Designing a nanobody against a DUF306 domain-containing protein from Vibrio breoganii

A phenylalanine at the end of a methionine-rich stretch of loop is the landmark of this site on the Vibrio breoganii DUF306 domain-containing protein, with a strand and a helical surface nearby.

Target sequence: MSDSQNLAGKWQVTHLNGEVIVAGGEIVRPSLLITERMEVSGNAGCNNFIGRAEYEAGSFRIPHMGMTMMFCAMPAMDVESTFAGAMKSWSVVSFENETLYLDGPNGQVVLERF

Starting nanobody: QVQLVESGGGLVQAGGSLRLSCAASGRTSSIKAYGWFRQAPGKEREIVGAIMVGDGSTYYADSVRGRVTISRDYAQNTVYLQMNSLKPEDTAVYYCAARAMVDDEDEDTFWPTIYWGQGTQVTVSS

Co-folded model of the target and the binder:
Amino acid sequence: MSDSQNLAGKWQVTHLNGEVIVAGGEIVRPSLLITERMEVSGNAGCNNFIGRAEYEAGSFRIPHMGMTMMFCAMPAMDVESTFAGAMKSWSVVSFENETLYLDGPNGQVVLERF
Amino acid sequence: QVQLVESGGGLVQAGGSLRLSCAASGRTSSIKAYGWFRQAPGKEREIVGAIMVGDGSTYYADSVRGRVTISRDYAQNTVYLQMNSLKPEDTAVYYCAARAMVDDEDEDTFWPTIYWGQGTQVTVSS
Repeated sequence: MSDSQNLAGKWQVTHLNGEVIVAGGEIVRPSLLITERMEVSGNAGCNNFIGRAEYEAGSFRIPHMGMTMMFCAMPAMDVESTFAGAMKSWSVVSFENETLYLDGPNGQVVLERF
Repeated sequence: QVQLVESGGGLVQAGGSLRLSCAASGRTSSIKAYGWFRQAPGKEREIVGAIMVGDGSTYYADSVRGRVTISRDYAQNTVYLQMNSLKPEDTAVYYCAARAMVDDEDEDTFWPTIYWGQGTQVTVSS
């Protein structure tokens, strides 16, 4: 029996590829709102985004993403590039307590509800 | 694919002015914003400013505000960085960047990307 699993909600990215994101200064933790209809929105580190996620066979991705297209400081743009790259590909969904793990070919994303 | 080529760098005296150019070629209709960045010796690359293609709005970093202007020649796909009142701390390699949306038909994805130029050296002597 799996834990009560619900992707819907407000998520904050705490780690990318095993490295903690320390928010502050030029660095912003990405955020992700997932609705029950799999509509997504949030901030990728530099730019805001909207899109619709796909969830199939225990895997998650955001194949199409509308995004503001501004430039930010390099640390924020690096976070955005890593987060966005991971979300484009199928990631296996798993939970440990309240922590969401997305593991895919373009990296691991660790998220907490907030 | 988009290619960006910077030009106009060189040696200039403190207090002087210099105009950099960035010529874009390739799939330029996909470009939504241009940015200027710089990297001084021993430092991280930092934003100087940006211009949005759609409405022409601009952004400038605090370190250069009031001293630089970004403009476009829409017909020639060229972006300019006008720098005035130059200081020795403005010495850096200056890079042009472009944000574009990329449609990947093979993966059925539509995502943003960033293209970078090769950079042009600006040296401000005292």

Numbering is sequential along each chain, with no antibody scheme, and residues are the binder's unless marked as the target's. That phenylalanine, target F71, starts out surrounded by binder A33, F37, I47, A50, A97 and R99. The structures and effects below are what a structure prediction model expects, and real binding may differ. Each design is built on the running best, initially the starting nanobody.

1. G35->Y/M101->W. G35 in CDR1 grazes target F71, and M101 in CDR3 rests on target M69. Predicted affinity is flagged as sharply down. The model cannot place this binder with confidence. Both edits add bulk, so crowding against the target loop is plausible, though either could be responsible.

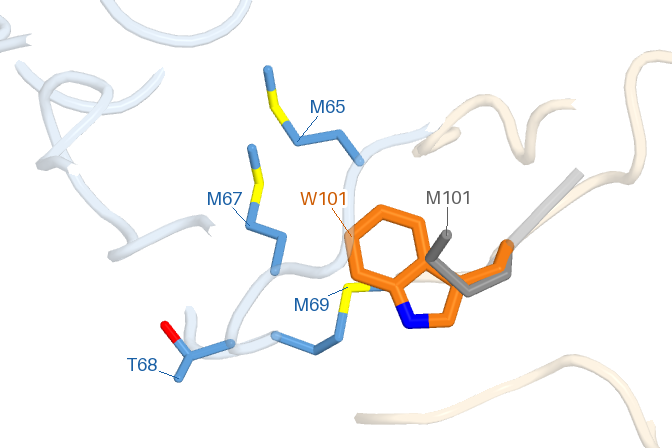
M101->W laid onto the earlier pose near target M67 and M69, with the old side chain gray, the new one orange and target residues blue. These views use one predicted model apiece and draw its polar contacts as dashes; the discussion ignores those that don't recur across predictions.

2. Let's talk about K32->A/G35->Q. In CDR1, K32 lies against target M69, while G35 just reaches target F71. The pair is predicted to hurt binding badly. No reliable complex emerges. Alanine may uncover the methionine, and glutamine may not fit where glycine sits.

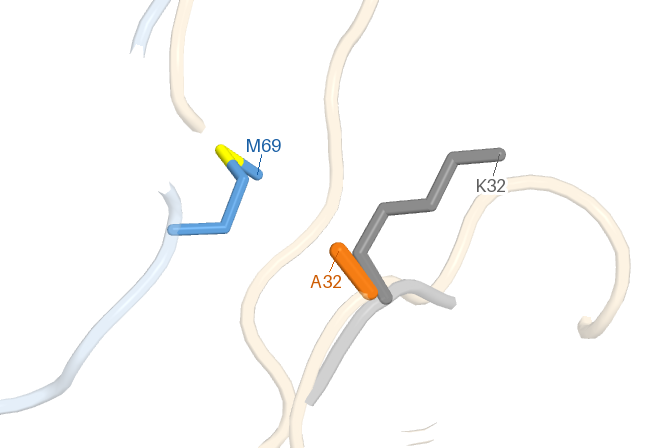
K32->A laid onto the earlier pose beside target M69.

3. R99->T/T109->Y. In CDR3, R99 lies along target M69, M70 and F71, hydrogen-bonds to the target M70 backbone and forms a salt bridge with target E80. T109 touches target P63 and K88. Placed in the running best, these edits shift predicted binding very unfavorably. The binder's placement becomes uncertain. Threonine is short and neutral, so it probably cannot do arginine's several jobs, although the tyrosine may also contribute.

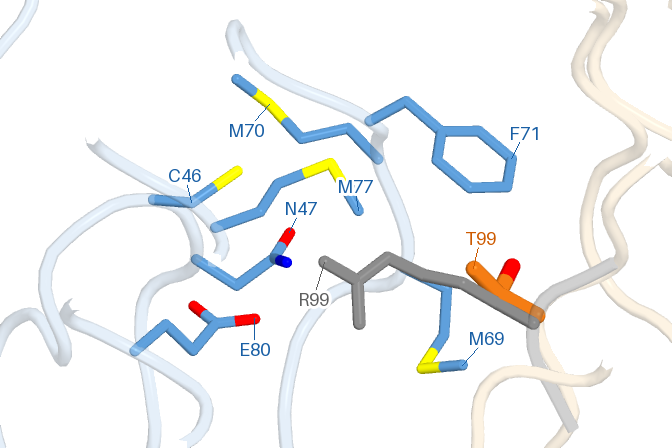
R99->T with target M69, M70, F71 and E80.

4. Y34->N/R99->I. Y34 in CDR1 brushes target F71, and R99 links the target loop to target E80. The predicted affinity flag points far down, with no dependable pose. Isoleucine offers neither a charge nor a side-chain hydrogen bond, and losing Y34 might separately disturb CDR1.

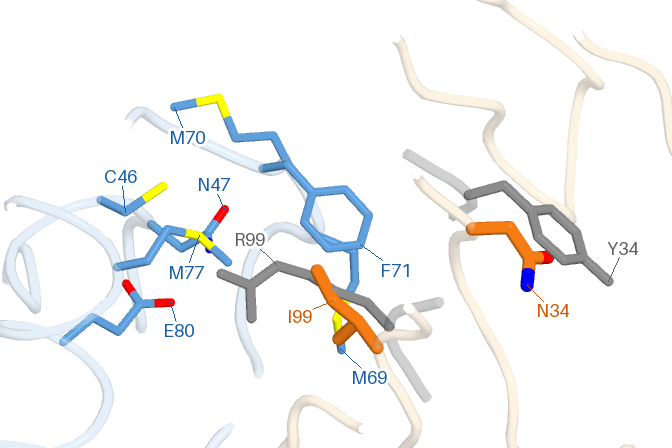
R99->I and Y34->N near target M70, F71 and E80.

5. Consider A33->M/A97->I. These alanines, in CDR1 and CDR3 respectively, both sit against target F71. The edits are expected to hurt binding severely. The model finds no convincing arrangement, perhaps because the larger side chains together fill space the ring needs.

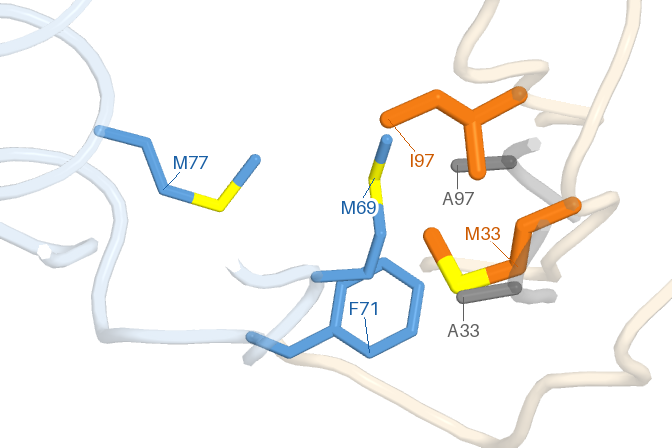
A33->M and A97->I with target M69, F71 and M77.

6. R99->M/D108->Q. R99 pairs with target E80, while D108 in CDR3 hydrogen-bonds to target H64 through backbone and side chain. In the running best, the pair moves modelled binding strongly for the worse. No trustworthy contacts can be read. Methionine is long but neutral, hinting that position 99 needs its charge, though the second edit confounds this.

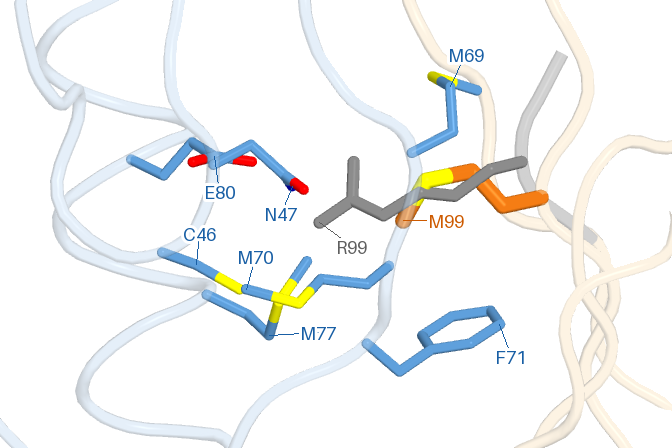
R99->M near target M69, M70, F71 and E80.

7. F110->Y/I114->L. In CDR3, F110 makes backbone-to-backbone hydrogen bonds with target P63 and M65 and leans on target H64. I114 skims target F71 and M77. Predicted affinity is flagged up, and both edits carry forward. Y110 keeps the same contacts, L114 settles against target M77, and P112 gains target M65. Better hydrophobic packing may outweigh what is lost: the contact of A33 with target F71 and the hydrogen bonds from W111 to the target backbone.

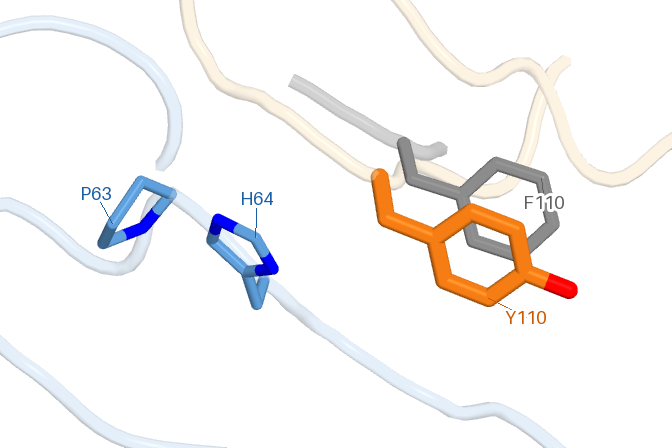
F110->Y beside target P63 and H64.

8. Let's look at W111->R/L114->P. W111 in CDR3 spreads over target P63, M65, A84, M87 and K88, and L114 touches target M77. This is predicted to hurt binding. The pose shifts: R111 finds no stable partner, P114 meets target F71, and D108 loses its backbone bond to target H64. Arginine may be repelled by target K88, or proline may redirect CDR3.

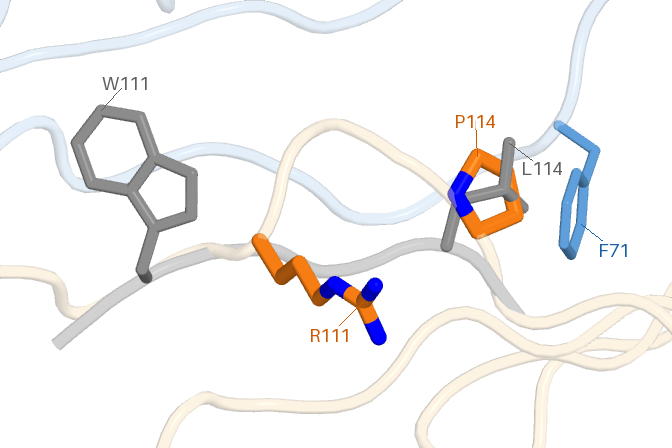
W111->R and L114->P with target F71, the old binder laid onto the new pose.

9. R99->K/W111->G. R99 holds the target loop and target E80, while W111 covers the patch around target M65 and K88. Added to the running best, the edits shift predicted binding favorably, and both are kept. K99 retains the packing, hydrogen bond and salt bridge and adds target M77, and A33 regains target F71. G111 hardly reaches the target. Lysine apparently supplies the needed reach and charge, and the tryptophan is dispensable here despite its broad contacts. Neither edit can be credited alone.

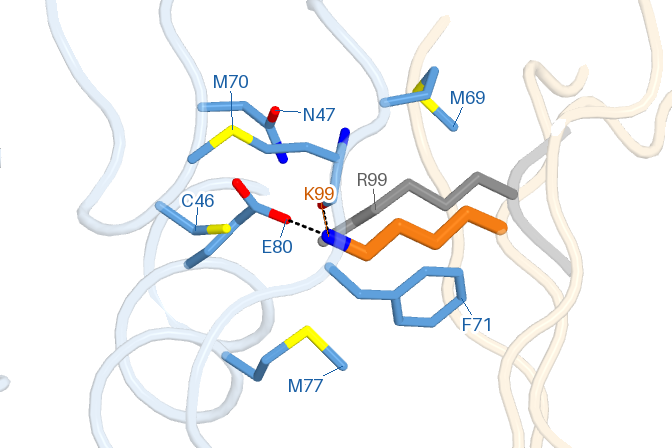
R99->K with target M70, F71, M77 and E80.

10. D108->T/Y110->I. D108 hydrogen-bonds to target H64 but lies near the like-charged target E54. Y110 pairs with the target strand and rests on target H64. The computed affinity flag is far down. The backbone bonds survive and I110 still meets the histidine, but the side-chain bond from position 108 goes, as does the contact of P112 with target M65. Those losses, or the missing aromatic ring, may outweigh any relief of repulsion.

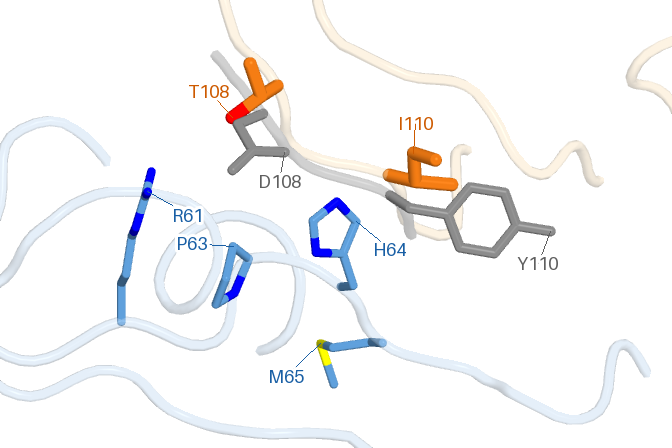
Y110->I and D108->T beside target R61, P63, H64 and M65.

11. Let's talk about A98->P/Y110->A. A98 in CDR3 lightly touches target F71, and Y110 covers target H64. The pair is predicted to hurt binding greatly. The model settles on no credible complex. Proline could distort the backbone next to K99, while alanine would leave the histidine without its aromatic partner.

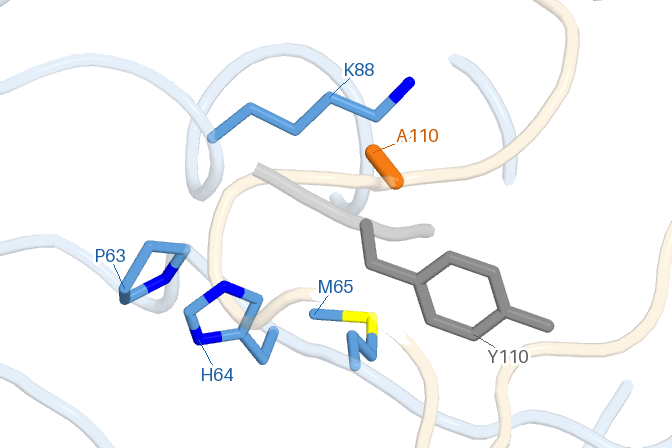
Y110->A laid onto the earlier pose near target P63, H64 and M65.

12. K32->Y/A97->T. K32 contacts target M69, and A97 contacts target F71. Placed in the running best, these shift expected binding very unfavorably. Y32 keeps the methionine, but neither T97 nor F37 holds target F71, and W116 loses target M77. The branched, polar threonine may be disrupting the pocket around the ring.

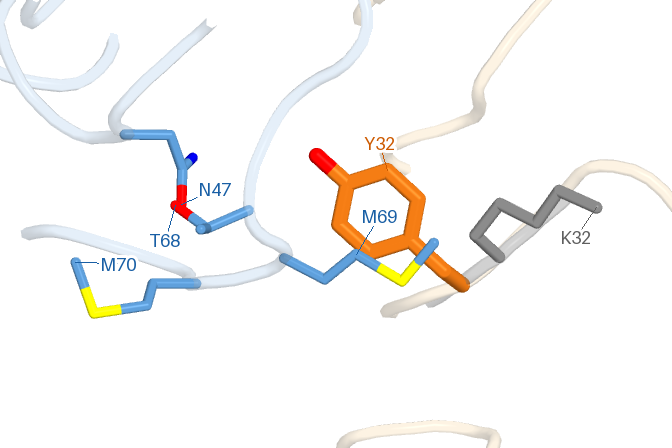
K32->Y near target T68, M69 and M70.

13. G35->Y/P112->Q. G35 sits at the edge of target F71. P112 in CDR3 lies on target M65 and M67, its backbone hydrogen-bonded to target K88. Predicted affinity is flagged steeply down, and the pose is unresolved. Every enlargement of G35 so far has fared badly, suggesting little room there, though always alongside another edit. Losing proline may also loosen CDR3.

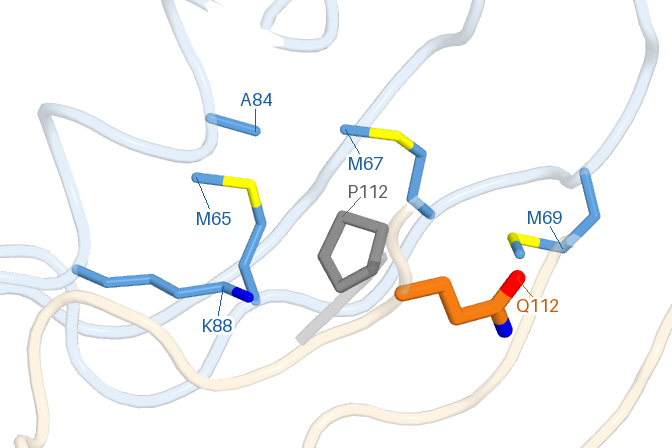
P112->Q laid onto the earlier pose near target M65, M67 and K88.

14. Take Y110->H/P112->I. Y110 rests on target H64, and P112 on target M65 and M67. These edits are expected to hurt binding heavily. Without a reliable pose the cause is a guess, but a more polar ring and the loss of proline's rigidity could unsettle the pairing with the target strand.

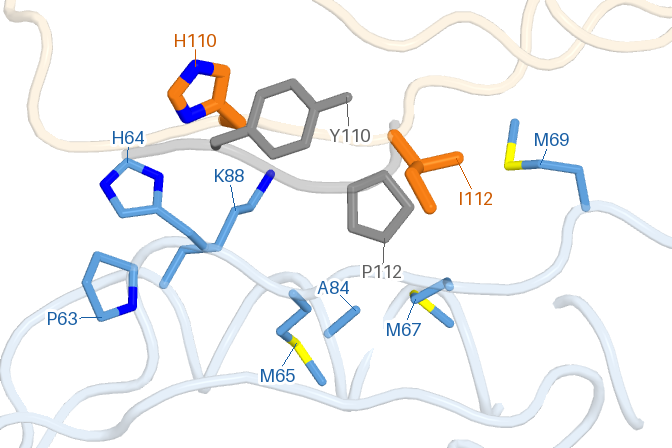
P112->I and Y110->H with target H64, M65 and M67.

15. A33->S/T113->A. A33 touches target F71, and T113 in CDR3 hydrogen-bonds to target K88. In the running best, the pair shifts predicted binding favorably and carries forward. S33 keeps the ring contact, touches target M69 and hydrogen-bonds to its backbone. A113 has no lasting contact, while M52 gains target M69 and L114 gains target F71. Serine's small hydroxyl plausibly secures the loop, though the alanine may help too.

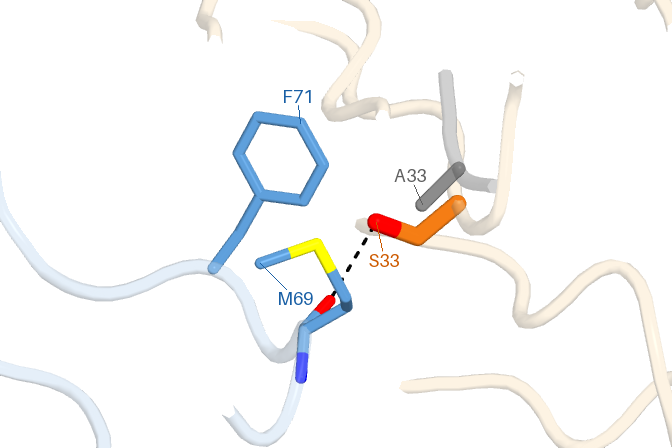
A33->S beside target M69 and F71.

16. S33->Y/A98->I. S33 bonds to the target M69 backbone, and A98 grazes target F71. The predicted affinity flag drops a long way. Y33 touches both residues without the hydrogen bond, I98 makes no steady contact, and M52 and L114 lose their hold on the loop. Bulk at either position may disturb the fit.

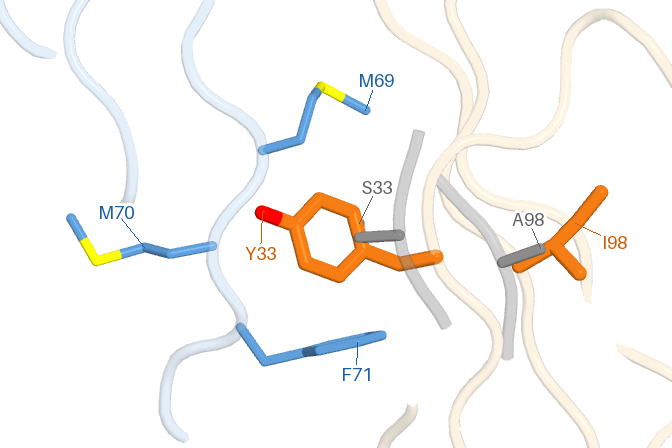
S33->Y and A98->I near target M69, M70 and F71.

17. Let's turn to Y110->R/L114->R. Y110 lies on target H64, and L114 on target F71. The pair is predicted to hurt binding badly. R110 keeps the strand contacts, and R114 reaches target M77 and forms a salt bridge with target D78, while W116 loses target M77. The contacts do not readily explain so large a drop, though partly burying new charges could be costly.

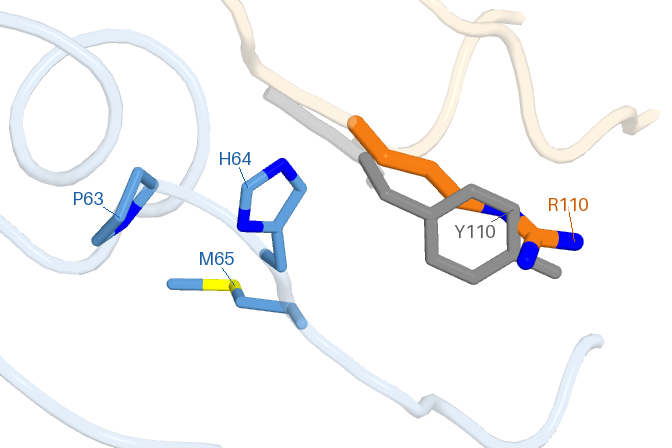
Y110->R beside target P63, H64 and M65.

18. S33->I/T109->L. S33 bonds to the target M69 backbone, and T109 touches target P63 and K88. Placed in the running best, these leave predicted binding about where it was, and are not kept. I33 lies against target M69 and F71 without the hydrogen bond, and L109 keeps only target P63. M52 and L114 again lose their loop contacts, so those losses alone seem insufficient to explain design 16. Added hydrophobic surface may compensate here.

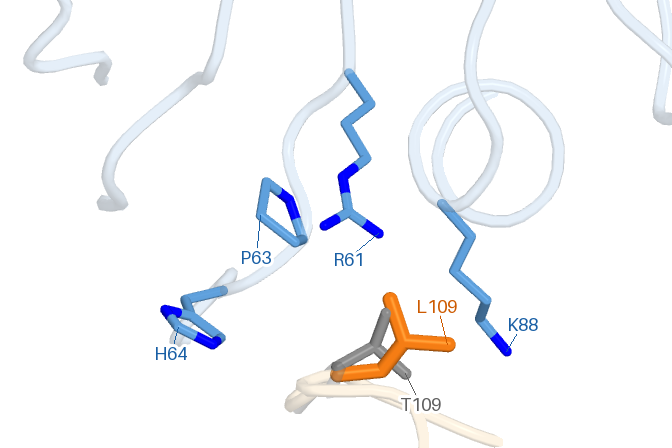
T109->L near target R61, P63, H64 and K88.

19. A97->P/L114->D. Both original residues touch target F71. The predicted affinity flag is roughly flat, so the running best stands. P97 keeps the ring contact, D114 sits near the like-charged target E80, and K99 trades its hydrogen bond to target M70 for packing. The contacts do not explain why this is tolerated.

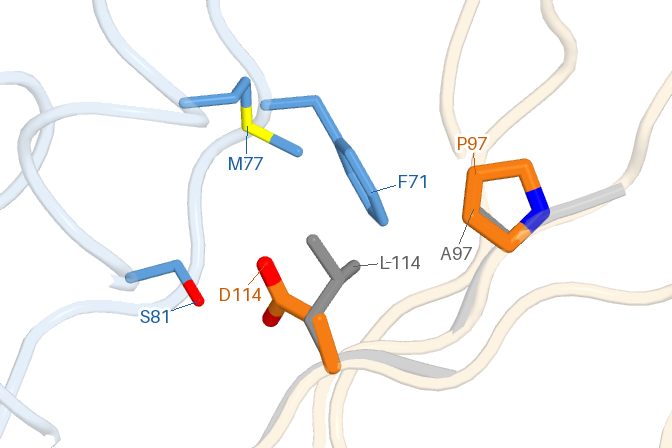
L114->D and A97->P with target F71, M77 and S81.

The overall best is design 15, carrying A33->S/R99->K/F110->Y/W111->G/T113->A/I114->L. It is predicted to bind far better than the start, with a confidently modelled interface.

Final sequence: QVQLVESGGGLVQAGGSLRLSCAASGRTSSIKSYGWFRQAPGKEREIVGAIMVGDGSTYYADSVRGRVTISRDYAQNTVYLQMNSLKPEDTAVYYCAAKAMVDDEDEDTYGPALYWGQGTQVTVSS

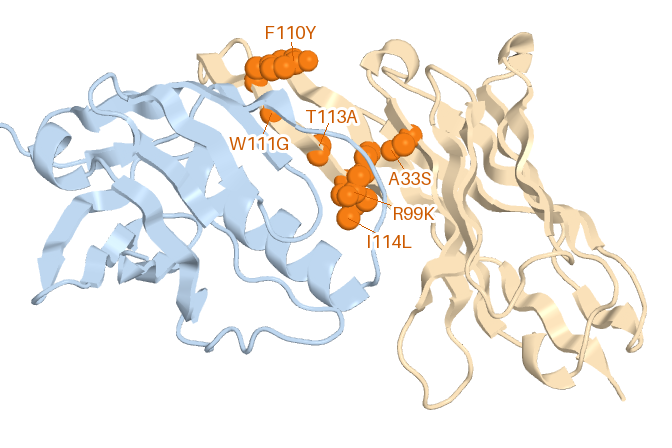
The final complex, with the target pale blue, the binder pale orange and side chains that differ from the start as orange spheres.

So what does this target want? Since the edits come in pairs, preferences at single positions are inferences. The predictions favor a snug pocket for target F71, lined by F37, I47, A50 and a compact nonpolar residue at 97, with glycine retained at 35. Position 33 suits serine, which bonds to the loop backbone, and also tolerates isoleucine. K32, M52 and M101 cover target M69, while framework F37 and W116 cover target M74 and M77. Position 99 favors a long, positive side chain that reaches target E80.

Along the target strand, the predictions favor backbone pairing through position 110, with tyrosine or phenylalanine against target H64, flanked by D108 and P112. Positions 111 and 113 can be small. The changes to avoid are those that accompany predicted losses: bulk at 35, branched residues at 97, neutral residues at 99, replacement of A98 or P112, and arginine at 110, 111 or 114.